# Substitutions in a minibinder against TsaE

The target was the tRNA threonylcarbamoyladenosine biosynthesis protein TsaE from Chlamydiota.

Target sequence: MNFDFENDASPLRFLTFSDEETREIGRNLGKNLKKNTIICFFGDLGAGKTTFIKGLVFGVNGFQEEEVNSPTYTYLNIYPGTIPVYHFDLYRLEHVEDFLHMGFEDYLHADGICCIEWSERISEIIPQEAMRAVLKCLDRDKREIELFLGEVK

Starting minibinder: SFLRGPPPPGMSARAWRARRLAVEILSMTLASKLAGRPDVVRILQKLDAGEPISDAELEELKRAQREMPDDPQARRLLEIVEQAQAEEAAAQ

Modelled complex:
């Protein structure tokens, strides 16, 4: 029986049945990321993006999950550690030029991990090697996480 | 070696990276569910580290999966590992 990893367009798919399982997938991804990884997050409200990011940040550097939240008003939270995590929420961003004027582009290459919610706001500057995580609410407690690996440099 | 070397012939770098990442995520997710089985957890830790496992170790994982309630992610992990071992054996 063949697993279809030979198709570069195919995502990795995970199903979770609780917030803890979603955090666990995030933790196991985070511990295996290399610095300068960029991950763009997609999904409707309640799809589990923040839950997944809580786990991911802990996996990267042990930062406490309960202190991770989306920086809707400030655009950026930085979670310190051996590899820092730069957590963007660009919901309120109106123009890509504002992202650039705030100096935020520098974080994309600052030897950390970038987690970007609402990356559509800056789509023209997202590199092709960026990963994409698409989360869907399938049922009350059931979530699907599709992880798309970007182009290999 | 199993998941640490270059991709096997005919597999793209992206597909190989995806396989490695899937094994890393799924092996430790399954290990959390099987914490009462230290013999199986040790095998899953080898997979997480990218180390090859023996045919006997693979059969132990298969037995553990059959003894637990149906778990699609455990089945997915076993499919990946089985395929990777078959490809490695054929390349010898």
């Amino acid at each position: 029986m063949n697993f279809d990893f030979e198709n570069d367009a195919s995502p990795l798919r995970f199903l979770t049945f609780s917030d803890e399982e979603t955090r666990e997938i995030g933790r196991n991804l985070g511990k295996n990321l290399k610095k300068n990884t960029i991950i763009c997050f997609f999904g409707d409200l309640g799809a589990g993006k923040t839950t997944f990011i809580k786990g991911l940040v802990f996996g990267v550097n042990g930062f406490q999950e309960e202190e991770v939240n989306s920086p809707t008003y400030t655009y950026l939270n930085i979670y310190p550690g051996t590899i820092p995590v730069y957590h963007f929420d660009l919901y309120r961003l109106e123009h890509v030029e504002d992202f650039l004027h705030m100096g935020f582009e520098d974080y994309l290459h600052a030897d950390g991990i970038c987690c970007i919610e609402w990356s559509e706001r800056i789509s023209e500057i997202i590199p092709q090697e960026a990963m994409r995580a698409v989360l869907k609410c399938l049922d009350r407690d059931k979530r699907e996480i599709e992880l798309f690996l970007g182009e290999v440099k | 070696s199993f998941l640490r070397g270059p991709p096997p012939p005919g597999m793209s770098a992206r597909a190989w990276r995806a396989r490695r990442l899937a094994v890393e995520i799924l092996s430790m997710t399954l290990a959390s569910k099987l914490a009462g089985r230290p013999d199986v957890v040790r095998i899953l830790q080898k997979l997480d580290a990218g180390e090859p496992i023996s045919d006997a170790e693979l059969e132990e994982l298969k037995r553990a999966q059959r003894e637990m309630p149906d778990d699609p992610q455990a089945r997915r992990l076993l499919e990946i590992v089985e395929q990777a071992q078959a490809e490695e054996a054929a390349a010898q």

All structures here were modelled, and every effect on binding was computed from the interface rather than measured.

## L26R

With L26R, predicted affinity was far lower than for the starting design. L26, in the binder's first helix, had rested against target F14, and the mutant could not be placed on the target with confidence. A charged side chain was probably a poor replacement for leucine against that aromatic ring.

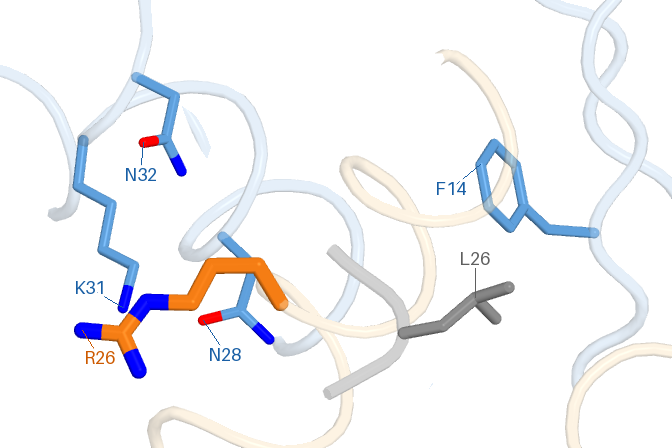
L26R overlaid on the earlier pose near target F14, N28, K31 and N32, with the old side chain gray, the new one orange and target residues blue. Dashes in these pictures mark polar contacts in a single prediction; the text follows the consensus of the predictions, so the two can differ.

## A18M

A18M left computed binding about where it was. In the first helix, alanine had only grazed target F5, L12 and L149, whereas methionine packed against P11, L12 and L149. Binder A13 and R14 meanwhile lost contact with target V152 and E151, respectively. The fuller nonpolar packing brought no net gain, and the starting design remained the running best.

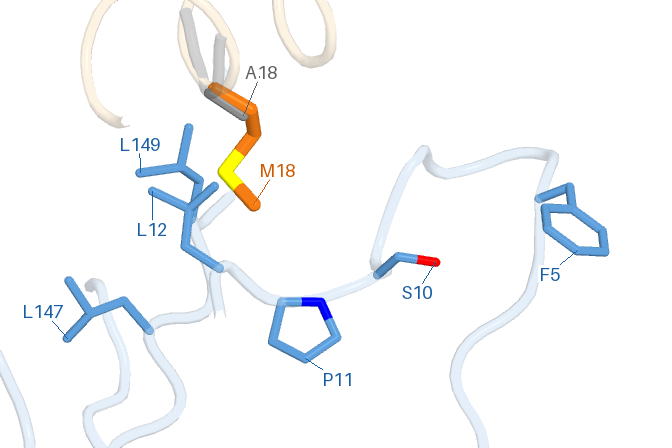
A18M with target F5, P11, L12 and L149.

## S12N/R76K

The S12N/R76K mutant was predicted to bind worse. Binder S12, in a loop, had hydrogen-bonded to target D8, and R76, in the fourth helix, had lain against target F3. Neither replacement held a steady contact. Although both substitutions were chemically conservative, they changed side-chain reach and shape, and either could have caused the decline.

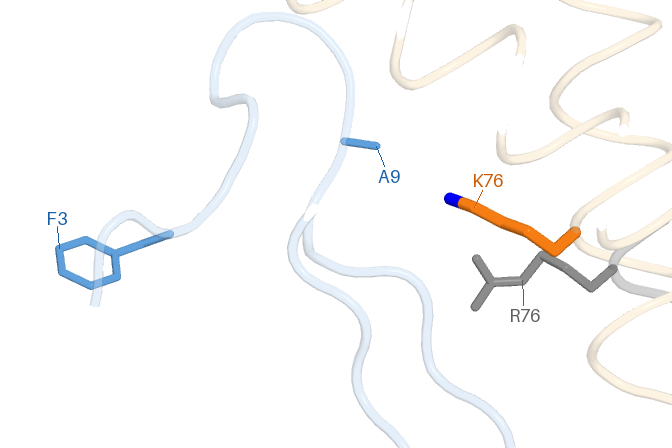
R76K with target F3 and A9.

## S32Y

Computed binding fell sharply with S32Y. The serine, in the first helix, had formed a hydrogen bond with target E24, and the tyrosine mutant had no reliable pose. Tyrosine also has a hydroxyl, but carries it at the end of a large ring that may not have fitted so close to the target helix.

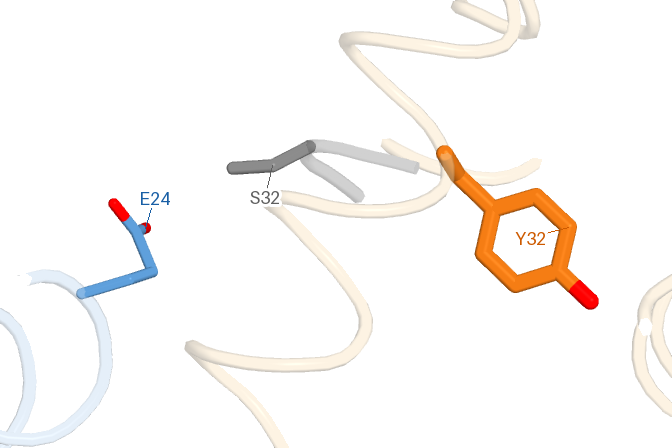
S32Y overlaid on the earlier pose beside target E24.

## A22E

A22E made the binder far more likely to bind, by the model, and became the running best. Glutamate at this first-helix position packed against target L12, as alanine had, while binder A13 and R14 lost their packing with target V152 and E151. These contacts did not explain the gain. The longer side chain may have covered L12 better, or its charge may have stabilized an arginine-rich stretch of the binder's own helix.

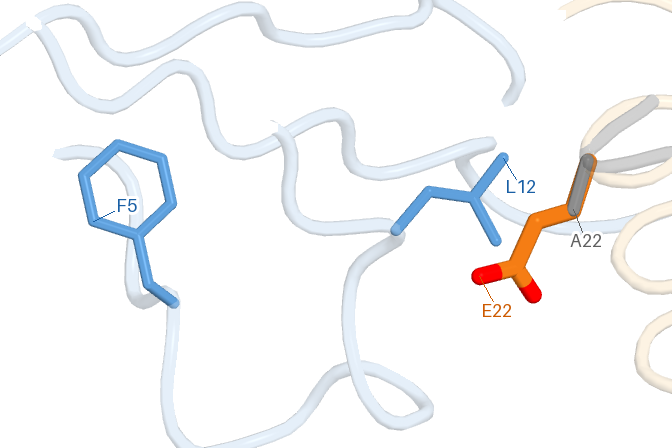
A22E with target F5 and L12.

## R14Y/T29I

Adding R14Y/T29I to the A22E design lowered predicted affinity. Tyrosine still lay against target A9 and G150 and exchanged V152 for L149, but lacked arginine's hydrogen bond to the G150 backbone. Isoleucine kept threonine's packing against target I25 but, having no hydroxyl, lost the bond to target N28. Binder S32 also lost its bond to target E24. The missing polar contacts plausibly outweighed new ones at target N28 and N32, though the two substitutions could not be judged separately.

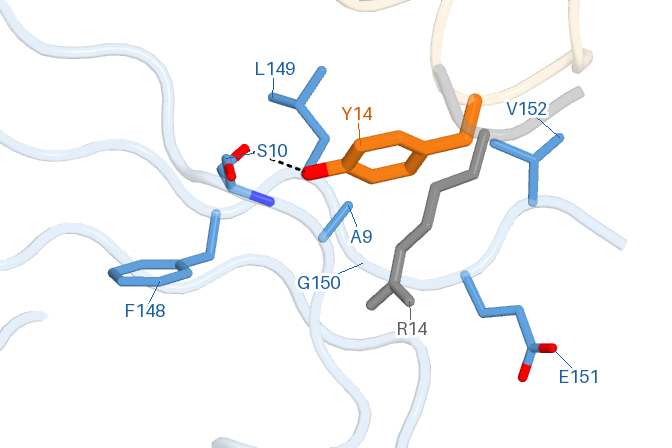
R14Y with target A9, L149, G150 and V152.

## M28V

The M28V mutant was predicted to bind far worse than the running best. Methionine, in the first helix, had only brushed target E24 and N28, yet with valine no dependable pose emerged. Such light contact did not account for so large a drop. Valine's short, branched side chain is less favorable in helices and may have disturbed this part of the binder.

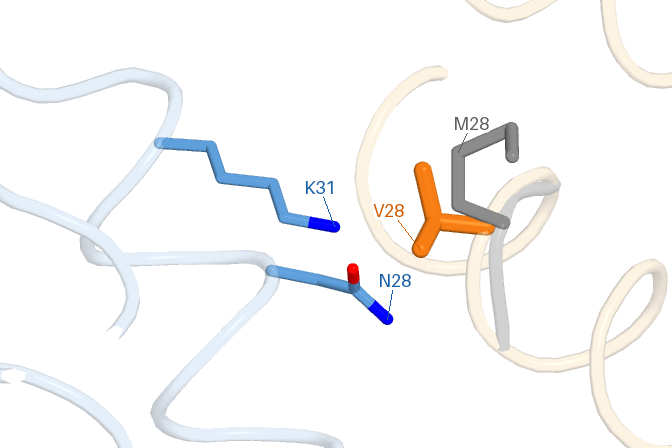
M28V overlaid on the earlier pose near target N28 and K31.

## R17K/E22Q

Computed binding went down with R17K/E22Q. Lysine packed against target L149 as arginine had, glutamine stayed on target L12, and binder L21 even gained a contact with target N32. The contacts therefore offered no explanation. Loss of the negative charge at 22 or of arginine's broad guanidinium group at 17 could have been responsible.

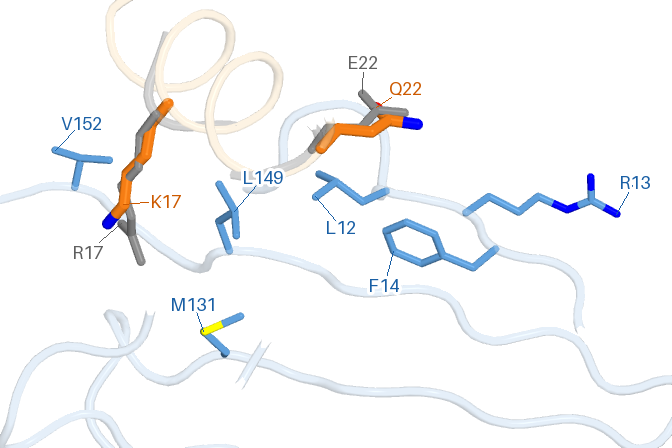
R17K/E22Q with target L12, F14, L149 and V152.

## L21Q/M28K

L21Q/M28K was much less likely to bind, by the model. Binder L21 had nestled among target L12, L29 and L149, while M28 had made only glancing contact, and the mutant's pose was too uncertain to interpret. Putting a polar amide among three leucines was a plausible cause. However, position 28 had already proved sensitive, and lysine there might have been repelled by target K31.

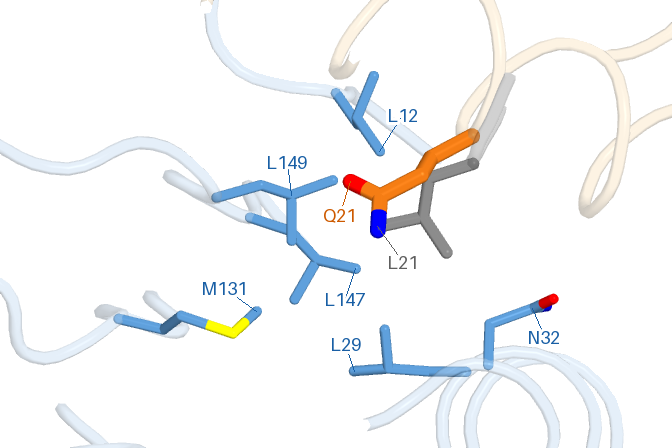
L21Q with target L12, L29, L147 and L149.

## A18Y/L21I

Predicted affinity was essentially unchanged by A18Y/L21I, and the A22E design stayed the running best. Tyrosine reached well beyond alanine, packing against target P11, L12 and L149 and hydrogen-bonding to the L149 backbone. Isoleucine retained target L12 and L149 but lost L29. A gain may have cancelled a loss, or both substitutions may have been neutral, as methionine at 18 had been.

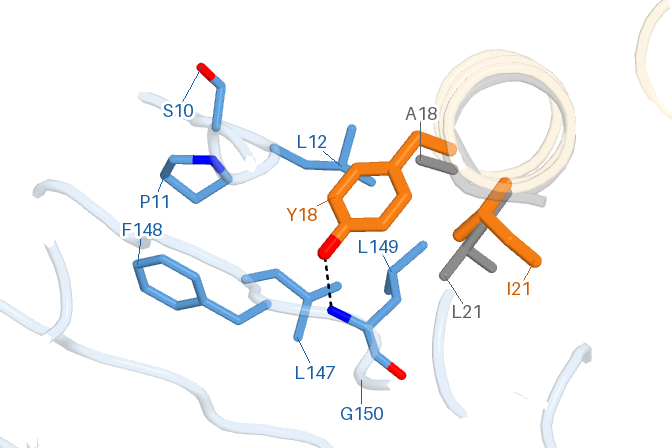
A18Y/L21I with target P11, L12, L147 and L149.

## E24R

Predicted affinity was higher with E24R, which joined A22E in the running best. The binder's glutamate, in the first helix, had simply rested against target N32. Arginine kept that packing and added a hydrogen bond to it, while binder L21 gained contact with N32 and binder P72 with target L15. The benefit could have come from the new bond, the neighboring contacts or the removal of a negative charge.

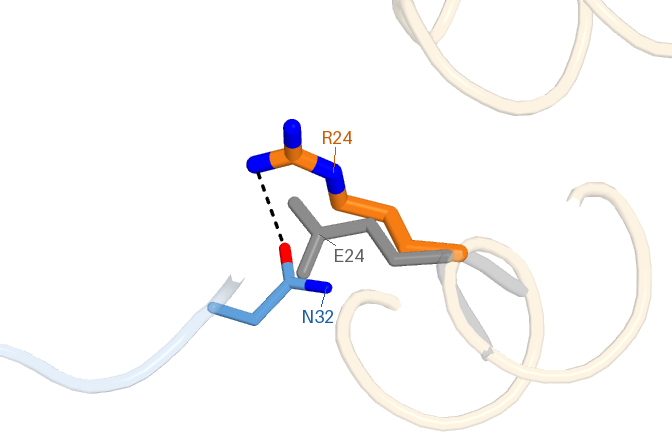
E24R beside target N32.

## M28Q/I53L

M28Q/I53L was predicted to bind better, and both substitutions were carried forward. In the running best, methionine had packed against target N28 and K31. Glutamine kept the N28 contact and hydrogen-bonded to target N32, although binder K33 lost a salt bridge with target E21. Loop position 53 had no steady target contact with either residue. An unbranched amide suited to two asparagines was the likelier source of the gain, but an indirect effect of I53L could not be excluded.

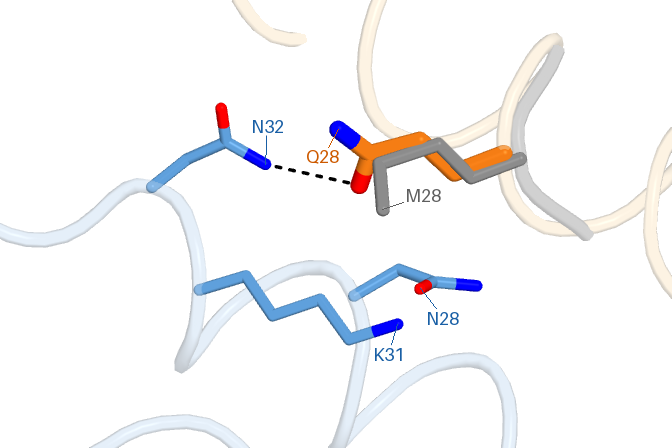
M28Q with target N28, K31 and N32.

## L26W

L26W sent computed binding steeply down. Tryptophan kept leucine's contact with target F14 and also reached target I25, but three other contacts disappeared: binder I25 with target I25, binder T29 with target E24, and binder P72 with target F17. The large ring seemed to displace its neighbors. Taken with L26R, this suggested that the position needed moderate size as well as nonpolar character.

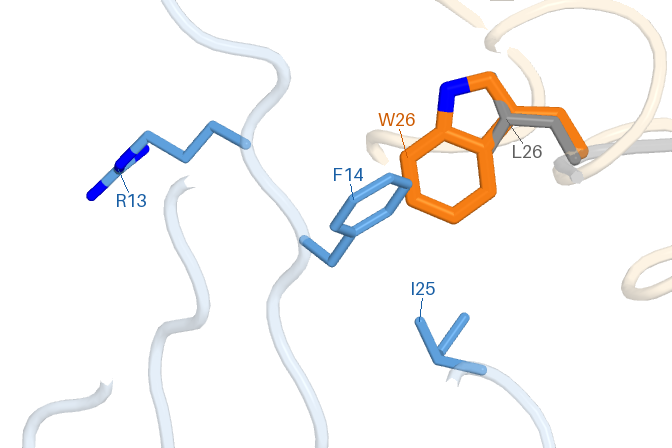
L26W with target R13, F14 and I25.

## R17M/Q28Y

With R17M/Q28Y, the model rated binding far less likely. Methionine kept arginine's contact with target V152 but lost L149. Tyrosine stayed against target N28 without glutamine's hydrogen bond to N32, and binder S32 lost its bond to target E24. A bulky ring at 28 may have disrupted the fit along the target helix, though R17M could have contributed too.

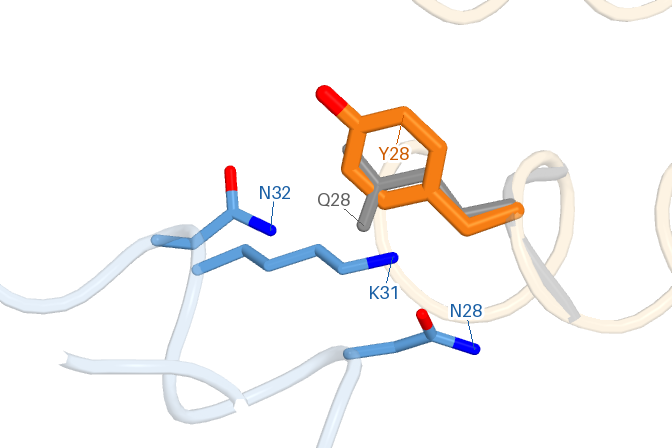
Q28Y with target N28, K31 and N32.

## S32R

Predicted affinity dropped far below the running best with S32R. Serine's hydrogen bond to target E24 vanished, and arginine formed no salt bridge in its place. It only skimmed target T74 and N77, outside the usual site, which pointed to a shifted pose. As with tyrosine, size was the probable obstacle, even with a charge complementary to the glutamate.

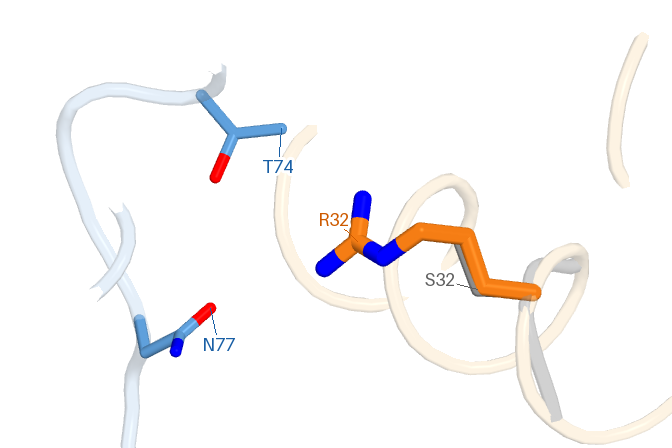
S32R near target T74 and N77, with the old binder overlaid on the new pose.

## R24M

The R24M mutant was predicted to bind about as well as the running best and was not carried forward. Both side chains packed against target N32, and arginine's earlier hydrogen bond was already absent from the running best. Binder L21 lost contact with target N32, while R14 gained one with target G150. Since an uncharged residue served equally well, E24R may have helped mainly by removing glutamate.

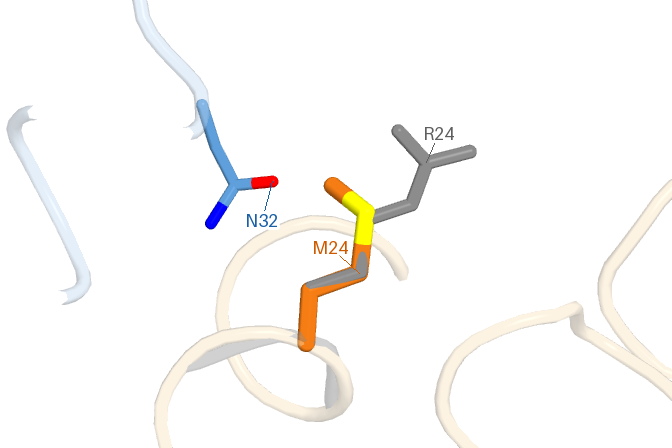
R24M beside target N32.

## R14E/E22V

Computed binding went down a long way with R14E/E22V. Arginine had only lightly touched target A9 and the loop from L149 to V152. Glutamate at 14 packed against V152 and D8, bringing two negative charges together. Valine at 22 still contacted target L12, but binder P72 lost target F17. Repulsion from D8 and removal of the favorable E22 were both plausible causes, and the mutant did not distinguish them.

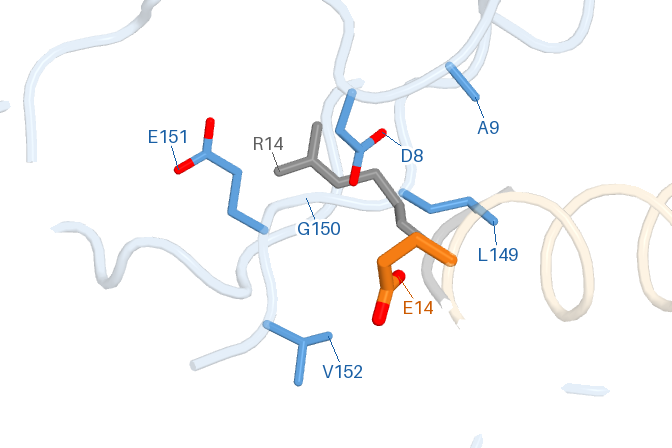
R14E with target D8, A9, E151 and V152.

## The resulting design

The best design overall carried A22E/E24R/M28Q/I53L. It had a confidently modelled interface and was predicted to bind far better than the starting design.

Final sequence: SFLRGPPPPGMSARAWRARRLEVRILSQTLASKLAGRPDVVRILQKLDAGEPLSDAELEELKRAQREMPDDPQARRLLEIVEQAQAEEAAAQ

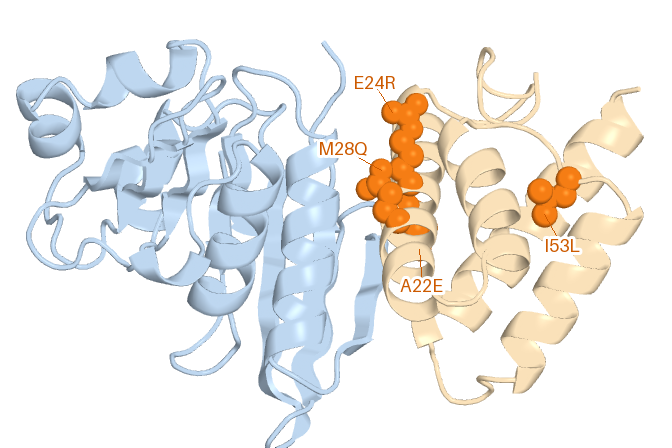
The final complex, with the target pale blue, the binder pale orange and the substituted side chains as orange spheres.

## What the target wants from a binder

The predictions favor a helix that lays medium-sized nonpolar side chains on the target's hydrophobic patch. Binder L21 covers target L12 and L29, binder I25 meets target F14, I25 and L29, and binder L26 rests on target F14. Isoleucine at 21 was tolerated alongside A18Y. At the edges, binder R17 lies against target L149 and V152, while P72 and Q73 engage the region around target L15.

Along the target helix, the models favor well-fitted hydrogen-bonding groups: binder Q28 to target N32, T29 to target N28 and a small S32 to target E24. Position 24 does better with arginine or methionine than with glutamate. Glutamate at 22, against target L12, gave the largest predicted gain, although its mechanism remains unclear.

The clearest things to avoid, by the model, are arginine or tryptophan at 26, large residues at 32 and valine at 28. Evidence from paired substitutions argues more tentatively against glutamine at 21, lysine or tyrosine at 28, an acid at 14 near target D8, and replacing R17, E22 or T29. Extra bulk at 18 added contacts without improving predicted affinity.